User: The target is a flagellar FlbD family protein from Eubacteriales.

Target sequence: MINLTRLNDIPFTLNCELIEIIEEVPDTVITLVNGKKIFVKESRQNVVTLVKLYKKEVFCQTISGNDE

Starting antibody Fv, numbered sequentially along each chain: VH: EVQLLESGGGLVQPGGSLRLSCAASGFTFSEGGMSWVRQAPGKGLEWVSSINSDGSRTYYADSVKGRFTISRDNSKNTLYLQMNSLRAEDTAVYYCARVVLYDIDGEYDDAVWGQGTTVTVSS VL: QAVLTQPASLSASPGASASLTCTLRSGISVGRYLIYWYQQKPGSPPQYLLRYKSDSDKQQGSGVPSRFSGSKDASANAGILLISGLQSEDEADYYCMIWYSQREVFGGGTKLTVL

Predicted structure:
Amino acid sequence: MINLTRLNDIPFTLNCELIEIIEEVPDTVITLVNGKKIFVKESRQNVVTLVKLYKKEVFCQTISGNDE
Amino acid sequence: EVQLLESGGGLVQPGGSLRLSCAASGFTFSEGGMSWVRQAPGKGLEWVSSINSDGSRTYYADSVKGRFTISRDNSKNTLYLQMNSLRAEDTAVYYCARVVLYDIDGEYDDAVWGQGTTVTVSS
Amino acid sequence: QAVLTQPASLSASPGASASLTCTLRSGISVGRYLIYWYQQKPGSPPQYLLRYKSDSDKQQGSGVPSRFSGSKDASANAGILLISGLQSEDEADYYCMIWYSQREVFGGGTKLTVL
């Protein structure tokens, strides 16, 4: 799950497993696997970074549980 | 209804400057990108510049890079094009365009064009 | 090499169909791009017709007759604007456009004559 911002400044949370394509046209548009499109204020790179941080948190929680 | 109205065109000498404006109404201007597209007499459409919804990203055709500056004022629902160091080949009708039009539900997505403003660059 | 290539002119009879092509440069796959189509009549600004990426990702412009439709020919690496049941008022210039490499790229336009 990642936190994003619509172009009208309304925050929302997205299941990032549903992302198919991220483009800038010129604002960032996220195309979901069901074909829906969501424009967000975050840059394409920022969305990619947020997804990477989410996956890192999941991996780190798994590693911490195993180590303890 | 959705409208775009360009202004600021005119006759100018080579090396001169002009500032074009595009007044927007009938939609939430701040929630989408804008573009300038020009058309020389008897020629096709040529993209000039684009700007994203909050103005943080700008894009230029190679032919105008360094001479033209796109900007927007979302509080005034207005798009601008500052044109400096004008050349004869910049002579064209300049259109303001909205590539994507959304309401908050994301249902409407027509591209919209203004009526154009004419720029003539000649001695 | 131009990113988008359109034939300069096309003629067709009233009531027939016209198939306007927008061919992408070799190395740029048509399947990846949302293709916009515009109509321009003499003395007027361009008007949005439709956009097409796939049958599940397309949109018809408001008030645009259903006889205008978009498709793609993957073997020709081309976007297609189909105008069926041609009428005399369909005589116009037609432009395709894509967002490519952070730029809007227009084709050269096709002048459609209805005779």

All structures and outcomes here are computed predictions, not experimental measurements. What does VH E31S do?

Reply: It scores level with the starting design, which remains the baseline. In CDR-H1, VH Glu31 rests against target Leu7 and Asn8, whereas the shorter serine only grazes Leu7. That contact seems to contribute little.

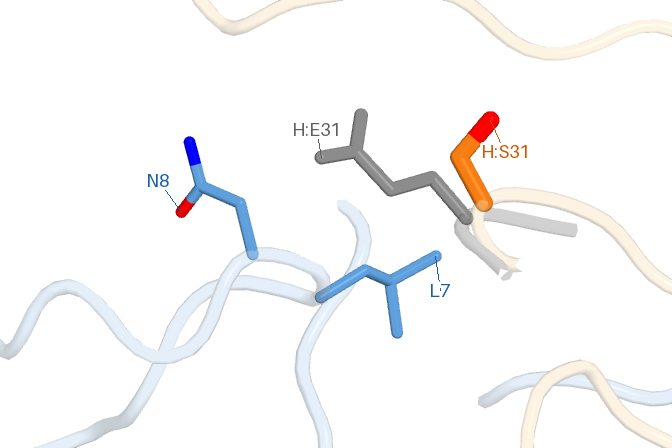
VH E31S beside target Leu7 and Asn8, with the old side chain in gray, the new one in orange and target residues in blue. Here and below, any dashes link polar atoms that lie close in one sampled model; some don't hold up in repeat predictions, and the text doesn't count them.

User: What about VL W99G?

Reply: The modelled interface deteriorates, so tryptophan stays. VL Trp99, in CDR-L3, lies against target Val25 and Pro26, and with glycine the complex has no reliable predicted arrangement. A broad aromatic ring suits this nonpolar stretch of loop, and losing that cover is the likely cost.

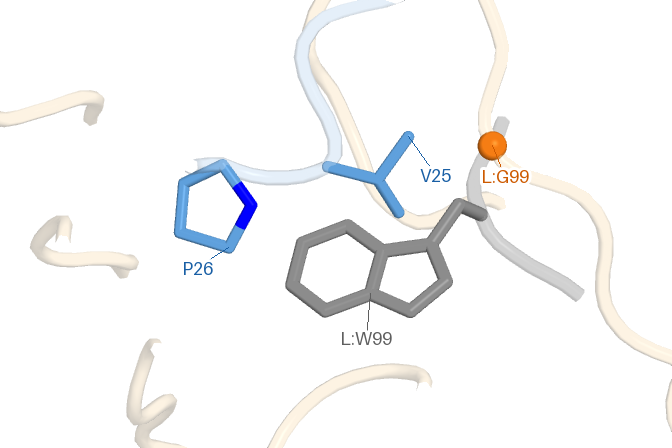
VL W99G with target Val25 and Pro26.

User: And VH S53A, in CDR-H2?

Reply: The design ties with the baseline and is not carried forward. VH Ser53 hydrogen-bonds to target Asp27 through both its backbone and its hydroxyl. Alanine keeps only the backbone bond, which suggests that the hydroxyl is dispensable.

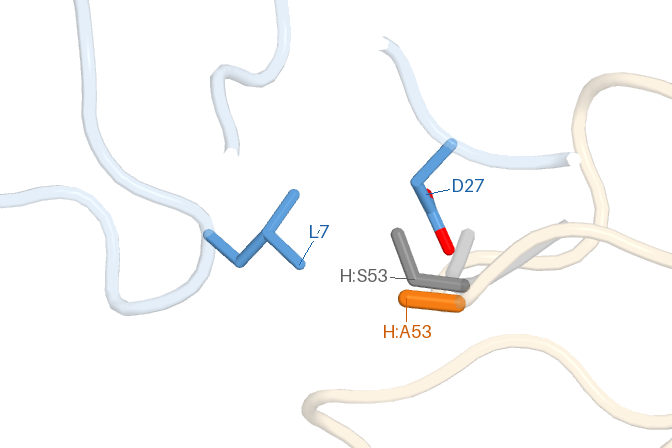
VH S53A with target Leu7 and Asp27.

User: How does VH G32D fare?

Reply: It scores below the baseline and is dropped. VH Gly32, in CDR-H1, lightly touches target Asp27, while the aspartate design cannot be placed confidently on the target. Repulsion between neighboring carboxylates is a plausible cause.

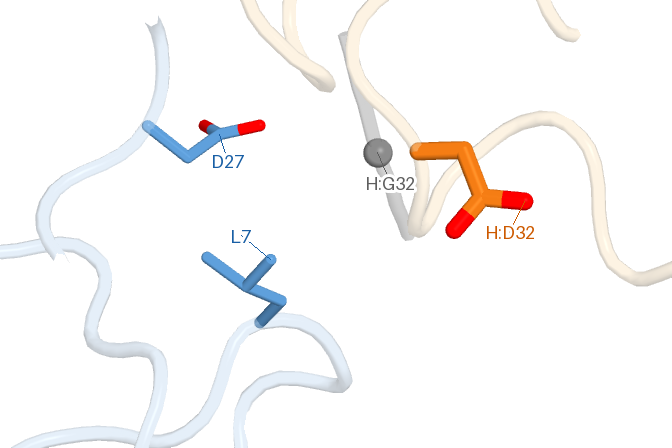
VH G32D with target Leu7 and Asp27.

User: What happens with VH E31L?

Reply: The modelled interface holds steady, and the baseline stands. Like glutamate, leucine leans on target Leu7 and Asn8, and VH Val100 gains a contact with target Val25. Exchanging the charge for a hydrophobic side chain brings no evident advantage.

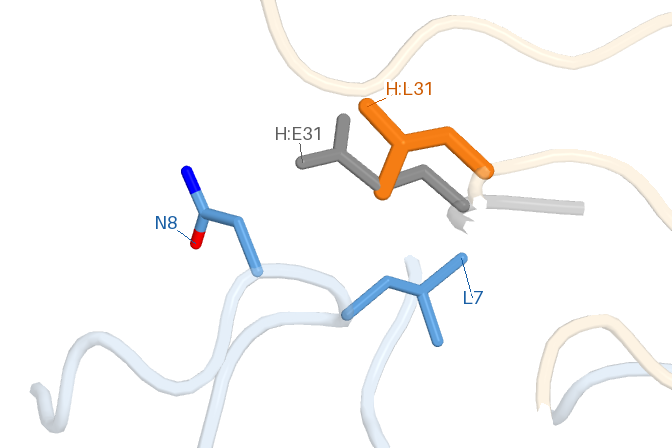
VH E31L with target Leu7 and Asn8.

User: What does VH R57N do?

Reply: It scores about the same, so arginine stays. VH Arg57, in CDR-H2, lies against target Glu24 and forms a salt bridge with it, whereas asparagine only brushes Glu24 and Pro26. A new salt bridge between VH Asp105 and target Arg6 may offset the loss.

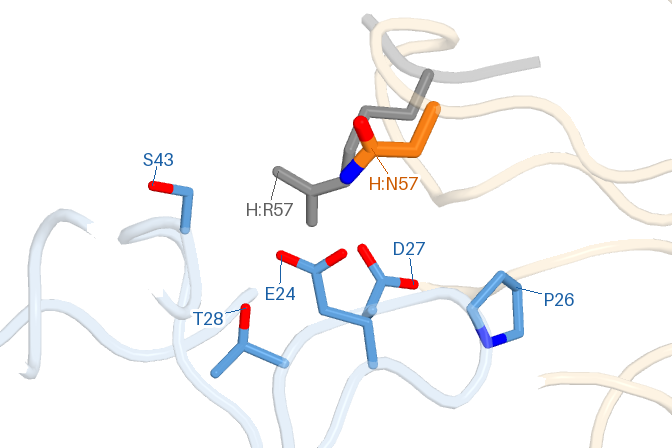
VH R57N with target Glu24, Pro26, Asp27, Thr28 and Ser43.

User: How about VH I104T, in CDR-H3?

Reply: This design is on a par with the baseline and is not kept. VH Ile104 has only a glancing contact with target Asn8, and threonine an equally faint one with target Arg6. Neither side chain seems engaged enough here for its polarity to matter.

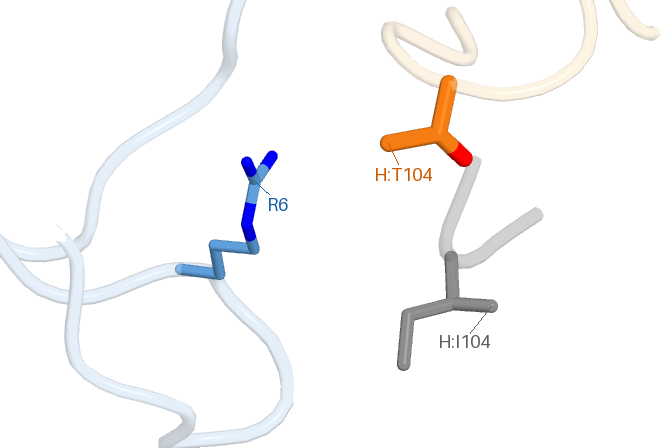
VH I104T near target Arg6, with the old binder laid onto the new pose.

User: And VH E31H?

Reply: The result is essentially unchanged, and the baseline stays. Histidine keeps the contact with target Asn8 but loses Leu7. The binder also shifts, so that VH Tyr102 rests against target Asp27 and hydrogen-bonds to it and to the backbone of target Val25. These new contacts yield no net gain.

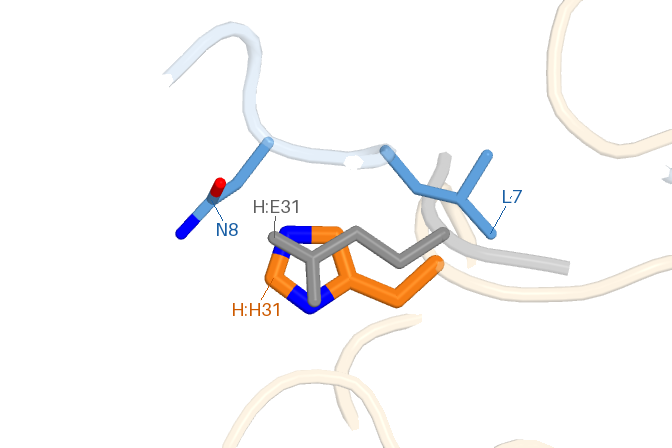
VH E31H with target Leu7 and Asn8.

User: What comes of VH I51L?

Reply: It scores even with the baseline and is set aside. Both isoleucine and leucine at this CDR-H2 position only skim target Pro26, which fits a conservative substitution having little effect.

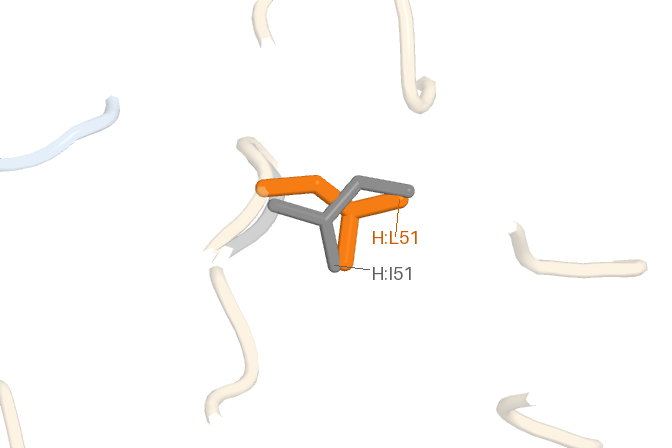
VH I51L, with no target residue close enough to be drawn.

User: What about VH S53D?

Reply: The modelled interface deteriorates, and serine is retained. Where VH Ser53 hydrogen-bonds to target Asp27, aspartate leaves no trustworthy model of the complex. Since alanine is tolerated, the missing hydroxyl is an unlikely explanation. A larger, negatively charged group beside Asp27 is the more probable one.

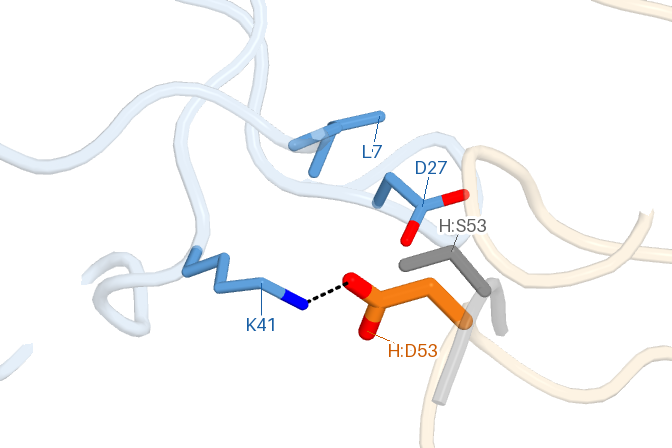
VH S53D with target Leu7, Asp27 and Lys41.

User: How does VH G32H do?

Reply: It scores above the baseline and takes its place. Histidine, like glycine, only grazes target Asp27, so the local contact does not explain the gain. The additions lie elsewhere: VH Ser50 meets target Pro26, VH Tyr102 meets target Lys37, and VH Ile104 meets target Ile38. Histidine may help seat the neighboring loops without bringing aspartate's negative charge to this position.

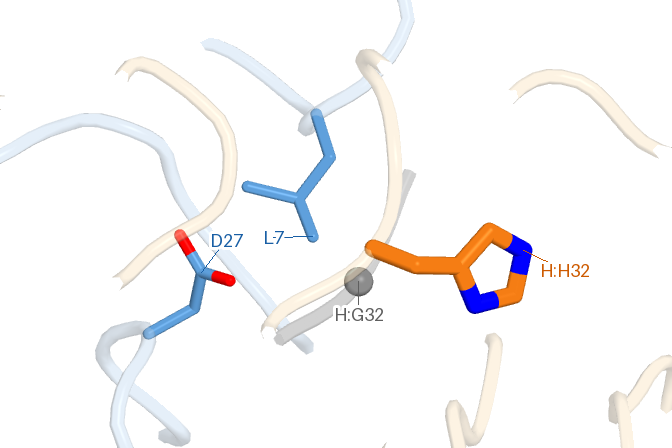
VH G32H with target Leu7 and Asp27.

User: On that baseline, what does VH D103Y do?

Reply: It makes no appreciable difference and is not adopted. VH Asp103, in CDR-H3, forms a salt bridge with target Arg6. Tyrosine gives this up for a faint touch on target Lys37, and VH Glu31 loses its contact with target Asn8. The contacts do not explain why these losses are tolerated.

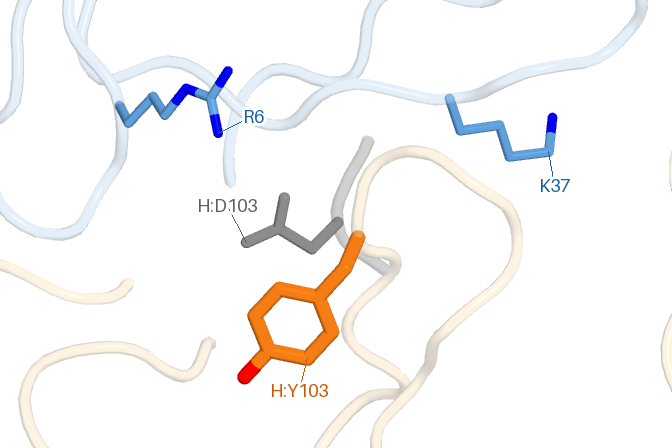
VH D103Y with target Arg6 and Lys37.

User: And VL L34D, in CDR-L1?

Reply: The modelled interface improves, and the substitution joins VH G32H in the baseline. VL Leu34 scarcely reaches target Lys37, whereas aspartate forms a salt bridge with it. VH Tyr59 also gains a contact with target Glu24. Pairing the lysine's charge probably helps, apparently enough to outweigh the approach of positively charged VL Lys53 to that same residue.

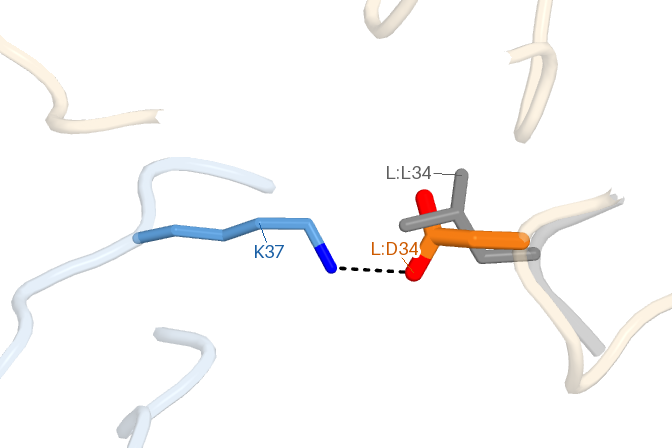
VL L34D with target Lys37.

User: What happens with VH I104S?

Reply: This design scores above the baseline and is carried forward. VH Ile104 now lies along target Lys36, Lys37 and Ile38, with a backbone-to-backbone hydrogen bond to Lys37. Serine loses the Ile38 contact, keeps the rest and adds a hydrogen bond to the Lys37 backbone. Nearby, VH Asp103 gains a hydrogen bond to the backbone of target Phe39, and VH Asp105 a salt bridge with target Lys36.

A small polar side chain may let CDR-H3 fit this strand more closely. Threonine also has a hydroxyl yet brings no gain in the starting design, where this position does not engage the strand. Either that context or its branched shape could explain the difference.

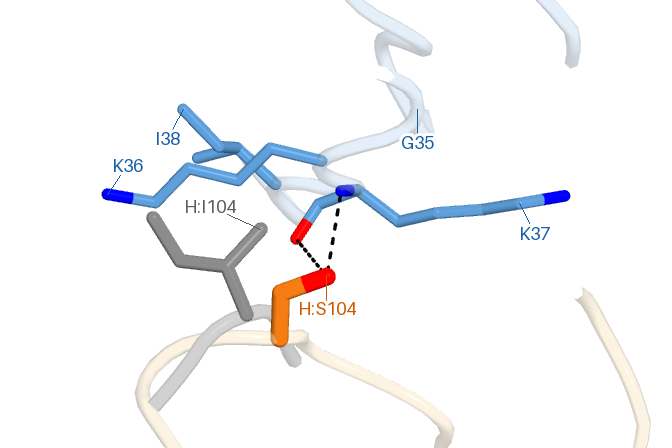
VH I104S with target Gly35, Lys36, Lys37 and Ile38.

User: How about VH E31P?

Reply: It scores below the baseline, so glutamate stays. VH Glu31 rests against target Asn8, while proline only brushes target Leu7 and Asp27. VL Asp57 gains packing against target Lys37, but VH Gly33 loses its backbone hydrogen bond to target Asp27. Serine, leucine and histidine are all tolerated here in the starting design, so proline's constrained backbone may be distorting CDR-H1.

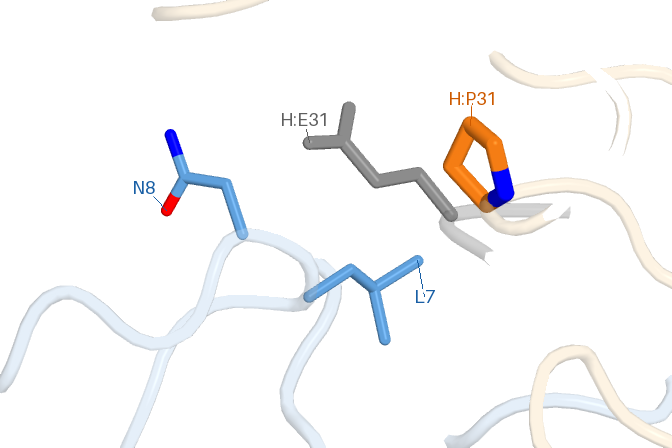
VH E31P with target Leu7 and Asn8.

User: Which design is best overall?

Reply: The one combining VH G32H, VL L34D and VH I104S. It scores far above the start, and its interface is predicted with confidence.

Its sequence is: VH: EVQLLESGGGLVQPGGSLRLSCAASGFTFSEHGMSWVRQAPGKGLEWVSSINSDGSRTYYADSVKGRFTISRDNSKNTLYLQMNSLRAEDTAVYYCARVVLYDSDGEYDDAVWGQGTTVTVSS VL: QAVLTQPASLSASPGASASLTCTLRSGISVGRYDIYWYQQKPGSPPQYLLRYKSDSDKQQGSGVPSRFSGSKDASANAGILLISGLQSEDEADYYCMIWYSQREVFGGGTKLTVL

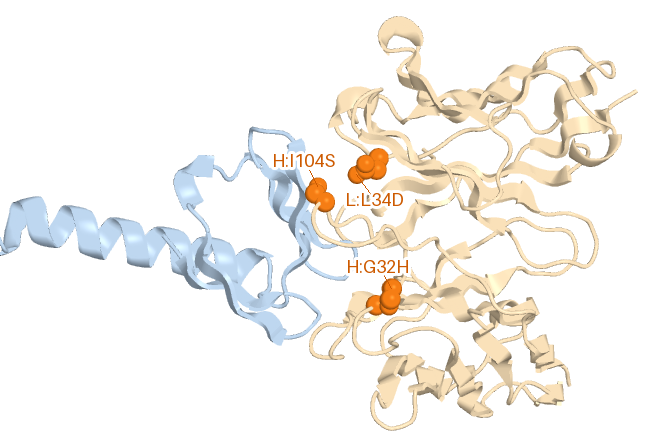
The whole final complex, with the target in pale blue, the binder in pale orange and the side chains that differ from the start as orange spheres.

User: What does this target want from a binder?

Reply: The predictions favor a hold on two regions. The first runs from target Glu24 to Asp27. Its nonpolar Val25 and Pro26 suit a large aromatic at VL 99, with VH Ser50, Asn52, Tyr59 and Val99 also surrounding the proline. Target Asp27 takes backbone hydrogen bonds from VH Gly33 and Ser53, while target Glu24 pairs with VH Arg57 and hydrogen-bonds to VH Tyr59 and VL Gln102. A small, uncharged residue suits VH 53, and histidine is favored at VH 32, probably for an indirect effect.

The second is the target strand from Lys36 to Phe39, together with Arg6. VH Leu101 and Tyr102 supply hydrophobic contact with Phe39, serine at VH 104 bonds to the strand's backbone, and the acidic VH Asp103, VH Asp105 and VL Asp57 meet the positive charges. Aspartate is also favored at VL 34, although its role is less certain: in the final model it lacks the salt bridge to target Lys37 and sits near the like-charged target Glu23.

The predictions argue against aspartate at VH 32 or 53 beside target Asp27, proline at VH 31, and removing the ring at VL 99. VH 31 otherwise accepts varied side chains, and the salt bridges from VH 57 and 103 each appear individually expendable.